The starting design is a 117-residue nanobody, and its target is a pili assembly chaperone N-terminal domain-containing protein.

Target sequence: MASTCRGFVATSLCCIAALHTGAAHAAALQVTPIRLDLAADRPAAVLTLHNVGTTPLNAQVRVFAWSQSADEDHLERTDDIVASPPIVQVAPGADQTVRILRVAKGEVSAEETYRLLIDEIPNGQSADATGVRMQLRYSVPVFVGAPPDGKPPALQFALERTAPDGATQGSAPPATALMLRAVNHDATHAQLSKVKLTWHDGQSTLLTPGLLGYALPHATRRWPIANAPADAREATLSVVVNGQPVTARVRVESGAATPADSAPAR

Starting nanobody: QVQLQESGGGLVQPGGSLRLSCAASGFTISSYHMRWYRQAPGEEREFVAFIYRGSSYTNYADSVKGRFTISRDNGKNTLYLQMNSLKPEDTAVYFCVAMDQNYIESWGQGTQVTVSS

Here is the predicted structure of the unmutated complex.
Amino acid sequence: MASTCRGFVATSLCCIAALHTGAAHAAALQVTPIRLDLAADRPAAVLTLHNVGTTPLNAQVRVFAWSQSADEDHLERTDDIVASPPIVQVAPGADQTVRILRVAKGEVSAEETYRLLIDEIPNGQSADATGVRMQLRYSVPVFVGAPPDGKPPALQFALERTAPDGATQGSAPPATALMLRAVNHDATHAQLSKVKLTWHDGQSTLLTPGLLGYALPHATRRWPIANAPADAREATLSVVVNGQPVTARVRVESGAATPADSAPAR
Amino acid sequence: QVQLQESGGGLVQPGGSLRLSCAASGFTISSYHMRWYRQAPGEEREFVAFIYRGSSYTNYADSVKGRFTISRDNGKNTLYLQMNSLKPEDTAVYFCVAMDQNYIESWGQGTQVTVSS
Repeated sequence: MASTCRGFVATSLCCIAALHTGAAHAAALQVTPIRLDLAADRPAAVLTLHNVGTTPLNAQVRVFAWSQSADEDHLERTDDIVASPPIVQVAPGADQTVRILRVAKGEVSAEETYRLLIDEIPNGQSADATGVRMQLRYSVPVFVGAPPDGKPPALQFALERTAPDGATQGSAPPATALMLRAVNHDATHAQLSKVKLTWHDGQSTLLTPGLLGYALPHATRRWPIANAPADAREATLSVVVNGQPVTARVRVESGAATPADSAPAR
Repeated sequence: QVQLQESGGGLVQPGGSLRLSCAASGFTISSYHMRWYRQAPGEEREFVAFIYRGSSYTNYADSVKGRFTISRDNGKNTLYLQMNSLKPEDTAVYFCVAMDQNYIESWGQGTQVTVSS
């Protein structure tokens, strides 16, 4: 008869203790939707903050005017759009509604572009007072007065071959970068997604299966292309612009001061 | 779960070097835009360095160009910041930040760098 009739309960407690010490902090804040569209005649929307964590979280919502220049996004404080409430505590498992309202005087005469920054703030601390350690930040685009779905904005696409500025500062030698350039000639934003280049040899480079980024009205944007053929001269671009598939032929141009007499891509 | 853990901070003399590491778990680091930020006491956080998802494209704040190098090792799923020619004004907490395709940023806990004699 084995004398070990019930002595192993302690082994189970050790496994539980090991699992307990492995519980690392995880991001708790979820934000929906991830873009807001405000109609010109009713410029209001709702943002939902959801706490999926086990402790209360504090969140701050700030609004910025959004523009683009020199391949950079620029955010500037604004009073044109208000978030109400701008600071909240959200209980574990709970939702909090934040109203987003255009309060600027005057009618919407052209598309306006903003971003919300939604920051998770450590419990009991202010971002202004103590150098808050933020765990998540959402940057949510807000478009006011965008036209209804229809024709995508006219984008001019090209490839550019330039030396990347940052590559000269790494441990590797400088490398020539191939960039996808988009110029938005229209007065509405372009959202670019599902971006793929097919090269002359039939091979392809996937820039992203999801969101690539935005070209705001009248902006020029550039995105690096990884793993492009060294001798690339042209490609077929497949892209989704504002939910609509677009195919264009693109050719390599020199960076900077591109001559005006290039053949139109479409 | 998405996690970022910085390490490699410490006390160093002016002109010295440090290498910061940011170990990532719960995601593939090369699929994200990766950044370093820093924050000195009583100041707002400041951009330091950027590496584009899936490429070798990098960008730096003017104050660190030529002295700092951002890189990643996909085999170790780790982001690095090599800091050379350190100055007292480089004293700060350094944060590793990952941004996904939906503009959601995840921030690490930070590692302290102190440059003083």

Every structure and binding outcome here is computed, and none has been measured. Residues are numbered sequentially along each chain, without an antibody numbering scheme.

The nanobody lays the end of CDR3 and the adjoining framework along a target strand. Its Tyr103, Glu105 and Trp107 form backbone-to-backbone hydrogen bonds with target Ser139, Arg137 and Gln135, respectively, much as neighboring strands do in a sheet. Tyr103 also nestles among target Arg115, Ser139, Leu211 and Tyr214, while binder Asn102 rests on target Ile34 and binder Ile104 on target Tyr138. In CDR2, Tyr52 and Tyr57 lie against target Pro224, with Tyr57 also reaching target Met179. Framework Arg45 sits near the like charges of target Arg62 and Arg137.

Each mutant is made from, and compared with, the best design so far, called the parent.

With N102G and I104A applied in CDR3, predicted binding is greatly reduced. The model cannot place this mutant reliably on the target, and the parent is kept. Both substitutions shorten side chains, probably removing the support that Asn102 draws from target Ile34 and Ile104 from target Tyr138. Glycine may also loosen the loop.

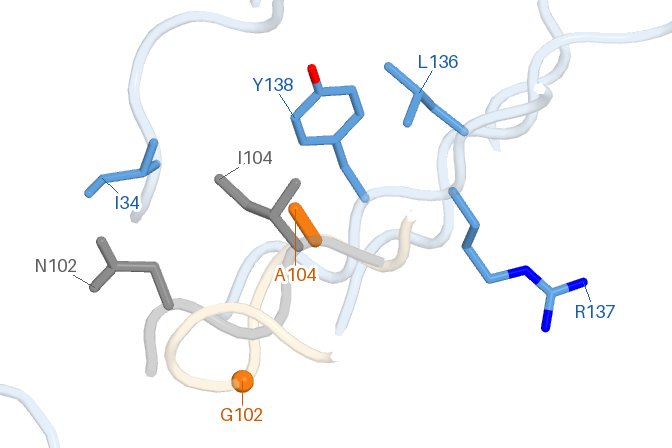
N102G and I104A beside target Ile34 and Tyr138, with old side chains in gray, new ones in orange and target residues in blue. Each close-up shows one of several predicted models, with close polar atoms joined by dashes; the text follows the consensus of the predictions, so the two can differ.

The Y103T and E105Y substitutions sharply reduce predicted affinity, leaving no dependable pose, and are dropped. Both positions pair with the target strand through their backbones, but their side chains make contacts too. Threonine probably cannot fill the space of the Tyr103 ring, and tyrosine at 105 removes a negative charge beside target Arg137. Either could be responsible.

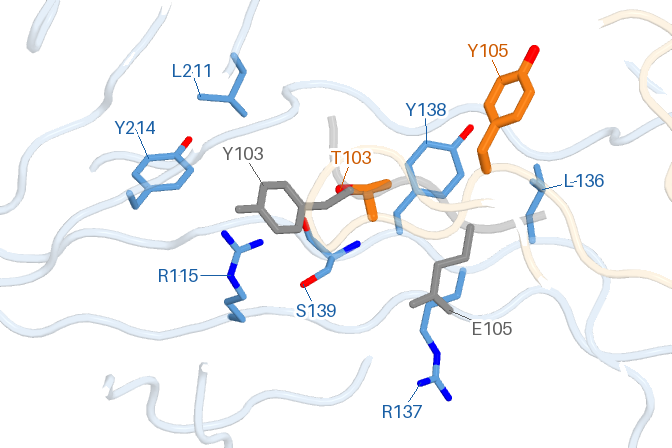
Y103T and E105Y laid onto the parent's pose, near target Arg115, Arg137, Ser139 and Tyr214.

The modelled effect of R53V with E105D is much weaker engagement, so the parent stands. Arg53 in CDR2 only grazes target Leu207, Thr208, Leu211 and Leu212, whereas Glu105 lies along target Arg137. Aspartate keeps the charge but is one carbon shorter, which may spoil that fit. With no reliable pose, the loss cannot be assigned to either change.

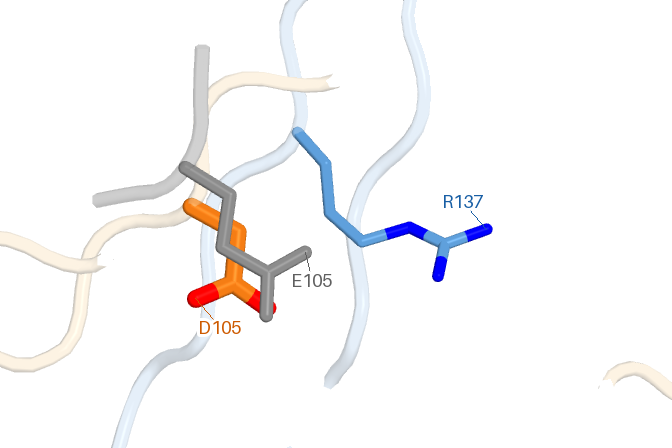
E105D beside target Arg137.

With S30N and Q101D applied, binding is predicted to be enhanced, and this mutant becomes the parent. Position 30 in CDR1 has no stable contact before or after. In CDR3, Gln101 brushes target Thr208, Gly210 and Leu211, and Asp101 merely brushes Thr208 and Leu211. These contacts do not explain the gain.

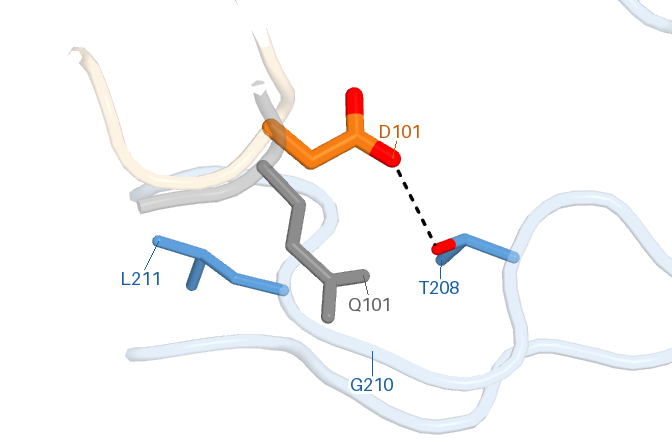
Q101D near target Thr208, Gly210 and Leu211.

The F50Y and E105D substitutions greatly reduce computed affinity and are discarded. Phe50 in CDR2 has no lasting contact with the target, and the mutant finds no convincing pose. E105D has now fared badly with different partners, which suggests that glutamate's reach toward target Arg137 matters, although the added hydroxyl at 50 could do its own harm.

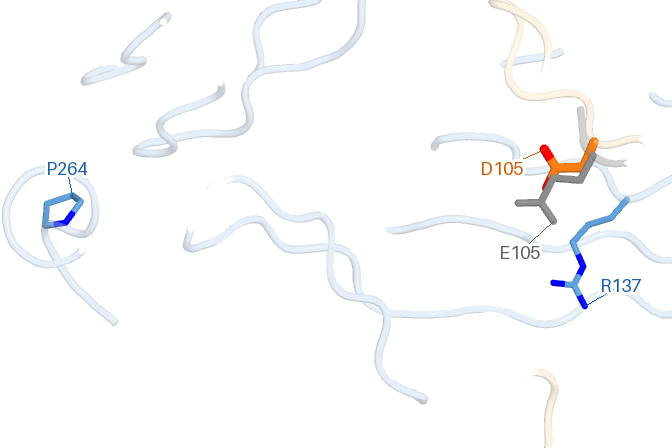
E105D with target Arg137 and Pro264.

For M99Q with D101E, modelled engagement improves, and both are carried forward. Position 99 in CDR3 makes no steady contact as either residue. Glu101, longer than aspartate, now hydrogen bonds to target Thr208 and settles against Gly210, a plausible source of the gain, though it is not isolated. Elsewhere, binder Gln3 picks up target Val132, while Arg53 loses a hydrogen bond to the backbone of target Leu207 and Tyr57 leaves target Met179.

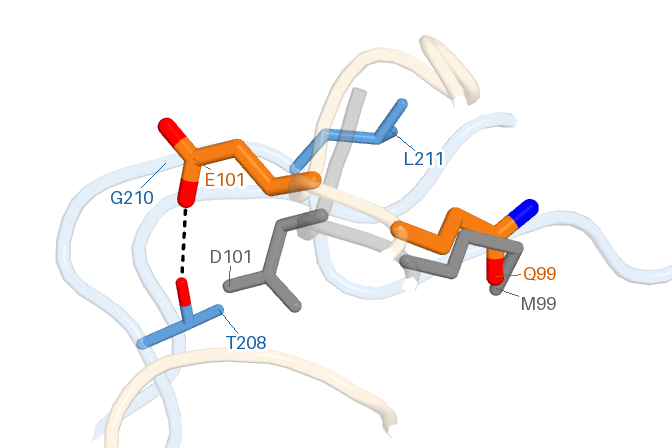
D101E and M99Q with target Thr208, Gly210 and Leu211.

With T58Y and E105L applied, binding is expected to fall steeply, and neither is kept. Thr58 in CDR2 only skims target Asp165 and Ala167, and no trustworthy pose shows where a tyrosine would go. Leucine at 105 offers hydrocarbon surface but no charge to complement target Arg137, so suspicion again falls on replacing Glu105.

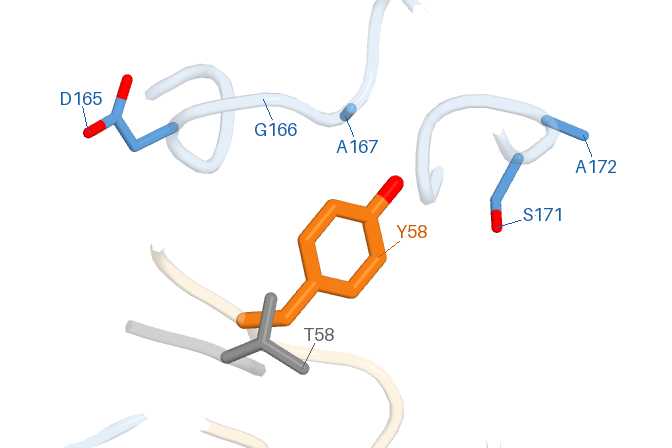
T58Y near target Asp165, Gly166 and Ala167.

The Y52R substitution severely reduces predicted affinity, so Tyr52 stays. Its ring lies against target Pro224, and aromatic faces are good partners for proline rings. A flexible, charged arginine is probably a poor substitute on this nonpolar surface. This change alone is enough to leave the model without a settled pose.

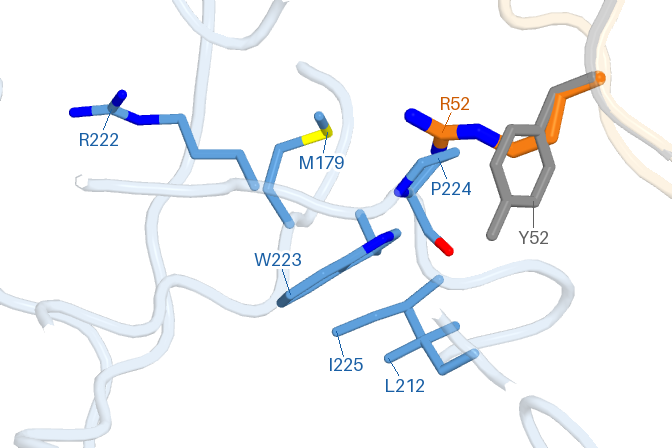
Y52R laid onto the parent's pose, near target Arg222, Trp223 and Pro224.

The computed effect of Y57R is weaker engagement, and the parent is retained. Tyr57 rests on target Pro224, whereas Arg57 lies against target Met179. The nanobody shifts, bringing its Ser55 onto Pro224 and taking its Gln3 off target Val132. The proline again appears to favor an aromatic neighbor, though arginine costs less here than at 52.

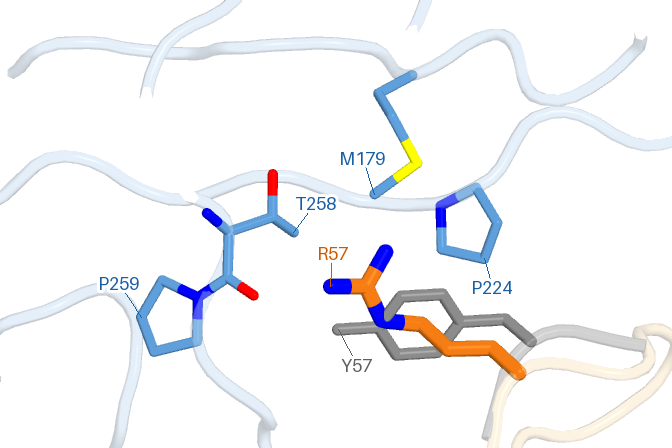
Y57R with target Met179 and Pro224.

With Y52M and I104E applied, predicted binding drops heavily, no clear pose emerges, and the pair is set aside. Methionine is nonpolar but lacks the flat ring that Tyr52 presents to target Pro224. Glutamate puts a charge where Ile104 meets target Tyr138, and shielding a charge from water is costly. Either or both may account for the result.

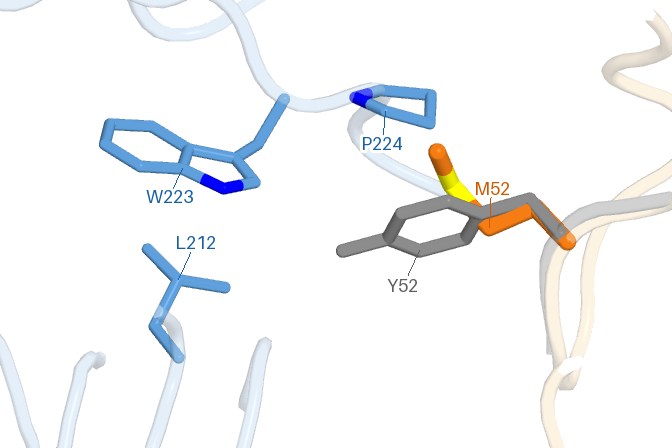
Y52M laid onto the parent's pose, beside target Leu212, Trp223 and Pro224.

The I104G substitution reduces modelled affinity and is not kept. Gly104 loses the contact with target Tyr138 and only grazes Arg137. As the pose shifts, binder Tyr103 loses its backbone hydrogen bond to target Ser139 and its packing against Ser139 and Leu211. New contacts, from Tyr57 to target Met179 and from Glu101 to target Leu211, apparently do not compensate. Ile104 thus seems to help hold its neighbor in place.

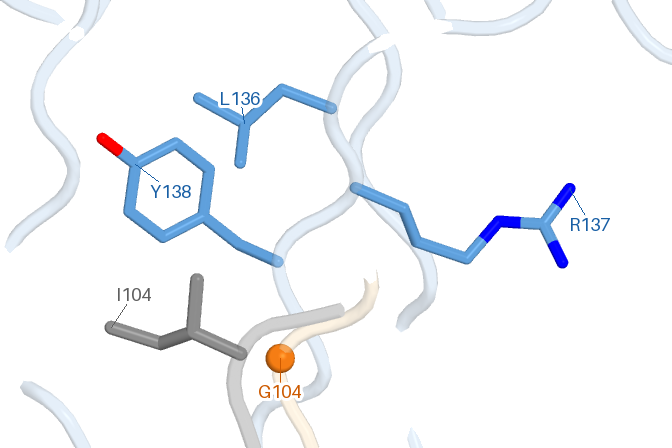
I104G beside target Leu136, Arg137 and Tyr138.

For E101Q, predicted engagement is lower than the parent's, so Glu101 remains. Glutamine keeps both the hydrogen bond to target Thr208 and the packing against Gly210, so the contacts offer no explanation. Because the side chains are nearly the same shape, a preference for negative charge is a reasonable inference, and it fits the earlier result for the mutant carrying Q101D.

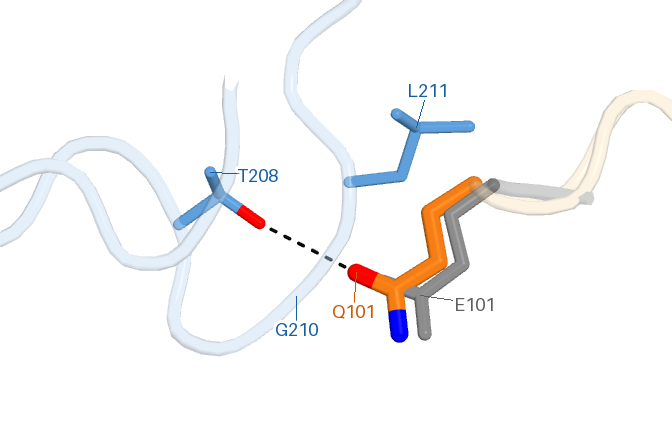
E101Q near target Thr208, Gly210 and Leu211.

With Y57P and N59G applied in CDR2, computed binding is far weaker, and the parent stands. The mutant cannot be placed with confidence. Proline removes the aromatic ring from target Pro224 and restricts the backbone, while glycine adds flexibility where Asn59 lightly touches target Asp165. Together they may distort this part of the nanobody.

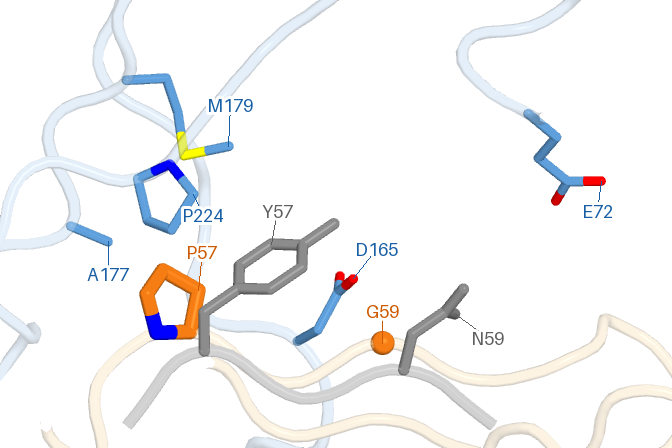
Y57P and N59G with target Asp165, Met179 and Pro224.

The Y57F and I104M substitutions reduce predicted affinity and are dropped. Phe57 keeps target Pro224 and adds Pro259, and Met104 keeps target Tyr138 and adds Leu136, but binder Glu101 slips off target Gly210. Touching more residues need not mean fitting better. That slip, the missing tyrosine hydroxyl or methionine's flexibility could each contribute.

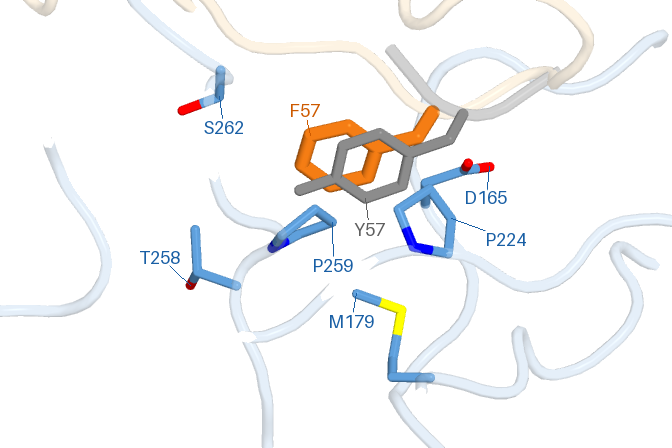
Y57F with target Met179, Pro224 and Pro259.

The modelled effect of S55T is improved engagement, and this mutant becomes the parent. Ser55 in CDR2 only brushes target Pro224 and Ala226, whereas Thr55 sits snugly against both in a shifted pose. Threonine keeps the hydroxyl and adds a methyl group, which probably suits these small nonpolar side chains.

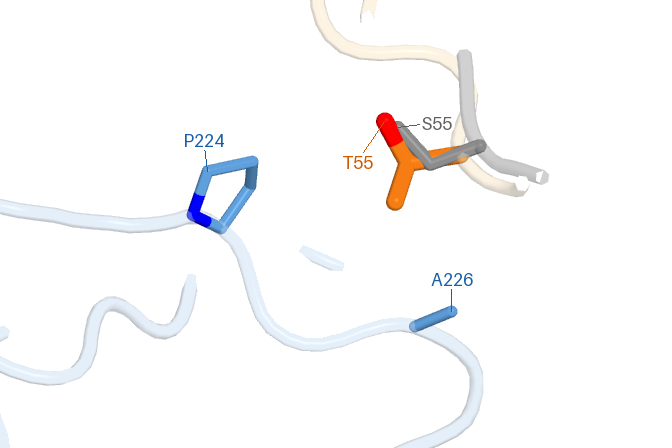
S55T beside target Pro224 and Ala226.

The best design overall carries S30N, S55T, M99Q and Q101E, the last reached by way of aspartate. It is predicted to bind far better than the starting nanobody, and its interface is modelled with confidence.

Final nanobody: QVQLQESGGGLVQPGGSLRLSCAASGFTINSYHMRWYRQAPGEEREFVAFIYRGTSYTNYADSVKGRFTISRDNGKNTLYLQMNSLKPEDTAVYFCVAQDENYIESWGQGTQVTVSS

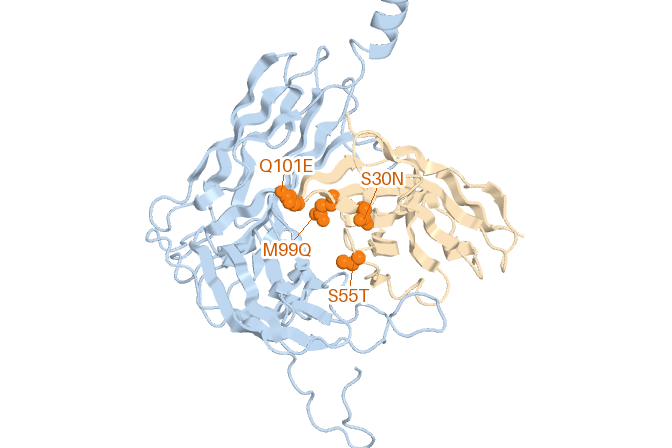
The whole final complex, with the target in pale blue, the binder in pale orange and side chains that differ from the start as orange spheres.

The predictions favor a binder that pairs its backbone at 103, 105 and 107 with the target strand running from Gln135 to Ser139. Along this stretch they favor a branched nonpolar Ile104 against target Tyr138, an aromatic Tyr103 among target Arg115, Leu211 and Tyr214, and Glu105, which forms a salt bridge with target Arg137 in the final model. The case for Tyr103 and Glu105 is less direct, since neither is changed alone.

Around target Pro224, they favor aromatic rings at binder positions 52 and 57 and a threonine at 55, with Tyr52 also reaching target Trp223. At 101 they favor glutamate against target Gly210. In the final pose it is binder Arg53 that hydrogen bonds to target Thr208, as well as to the Leu211 backbone, while framework Gln109 bonds to target Arg133. Binder Asn30 and Gln99 have no demonstrated role of their own.

The changes to avoid are arginine in place of Tyr52 or Tyr57, removal of the side chain at 104 and loss of the charge at 101. Replacing Glu105 also looks risky, since every mutant that does so, even with aspartate, is predicted to bind far more weakly.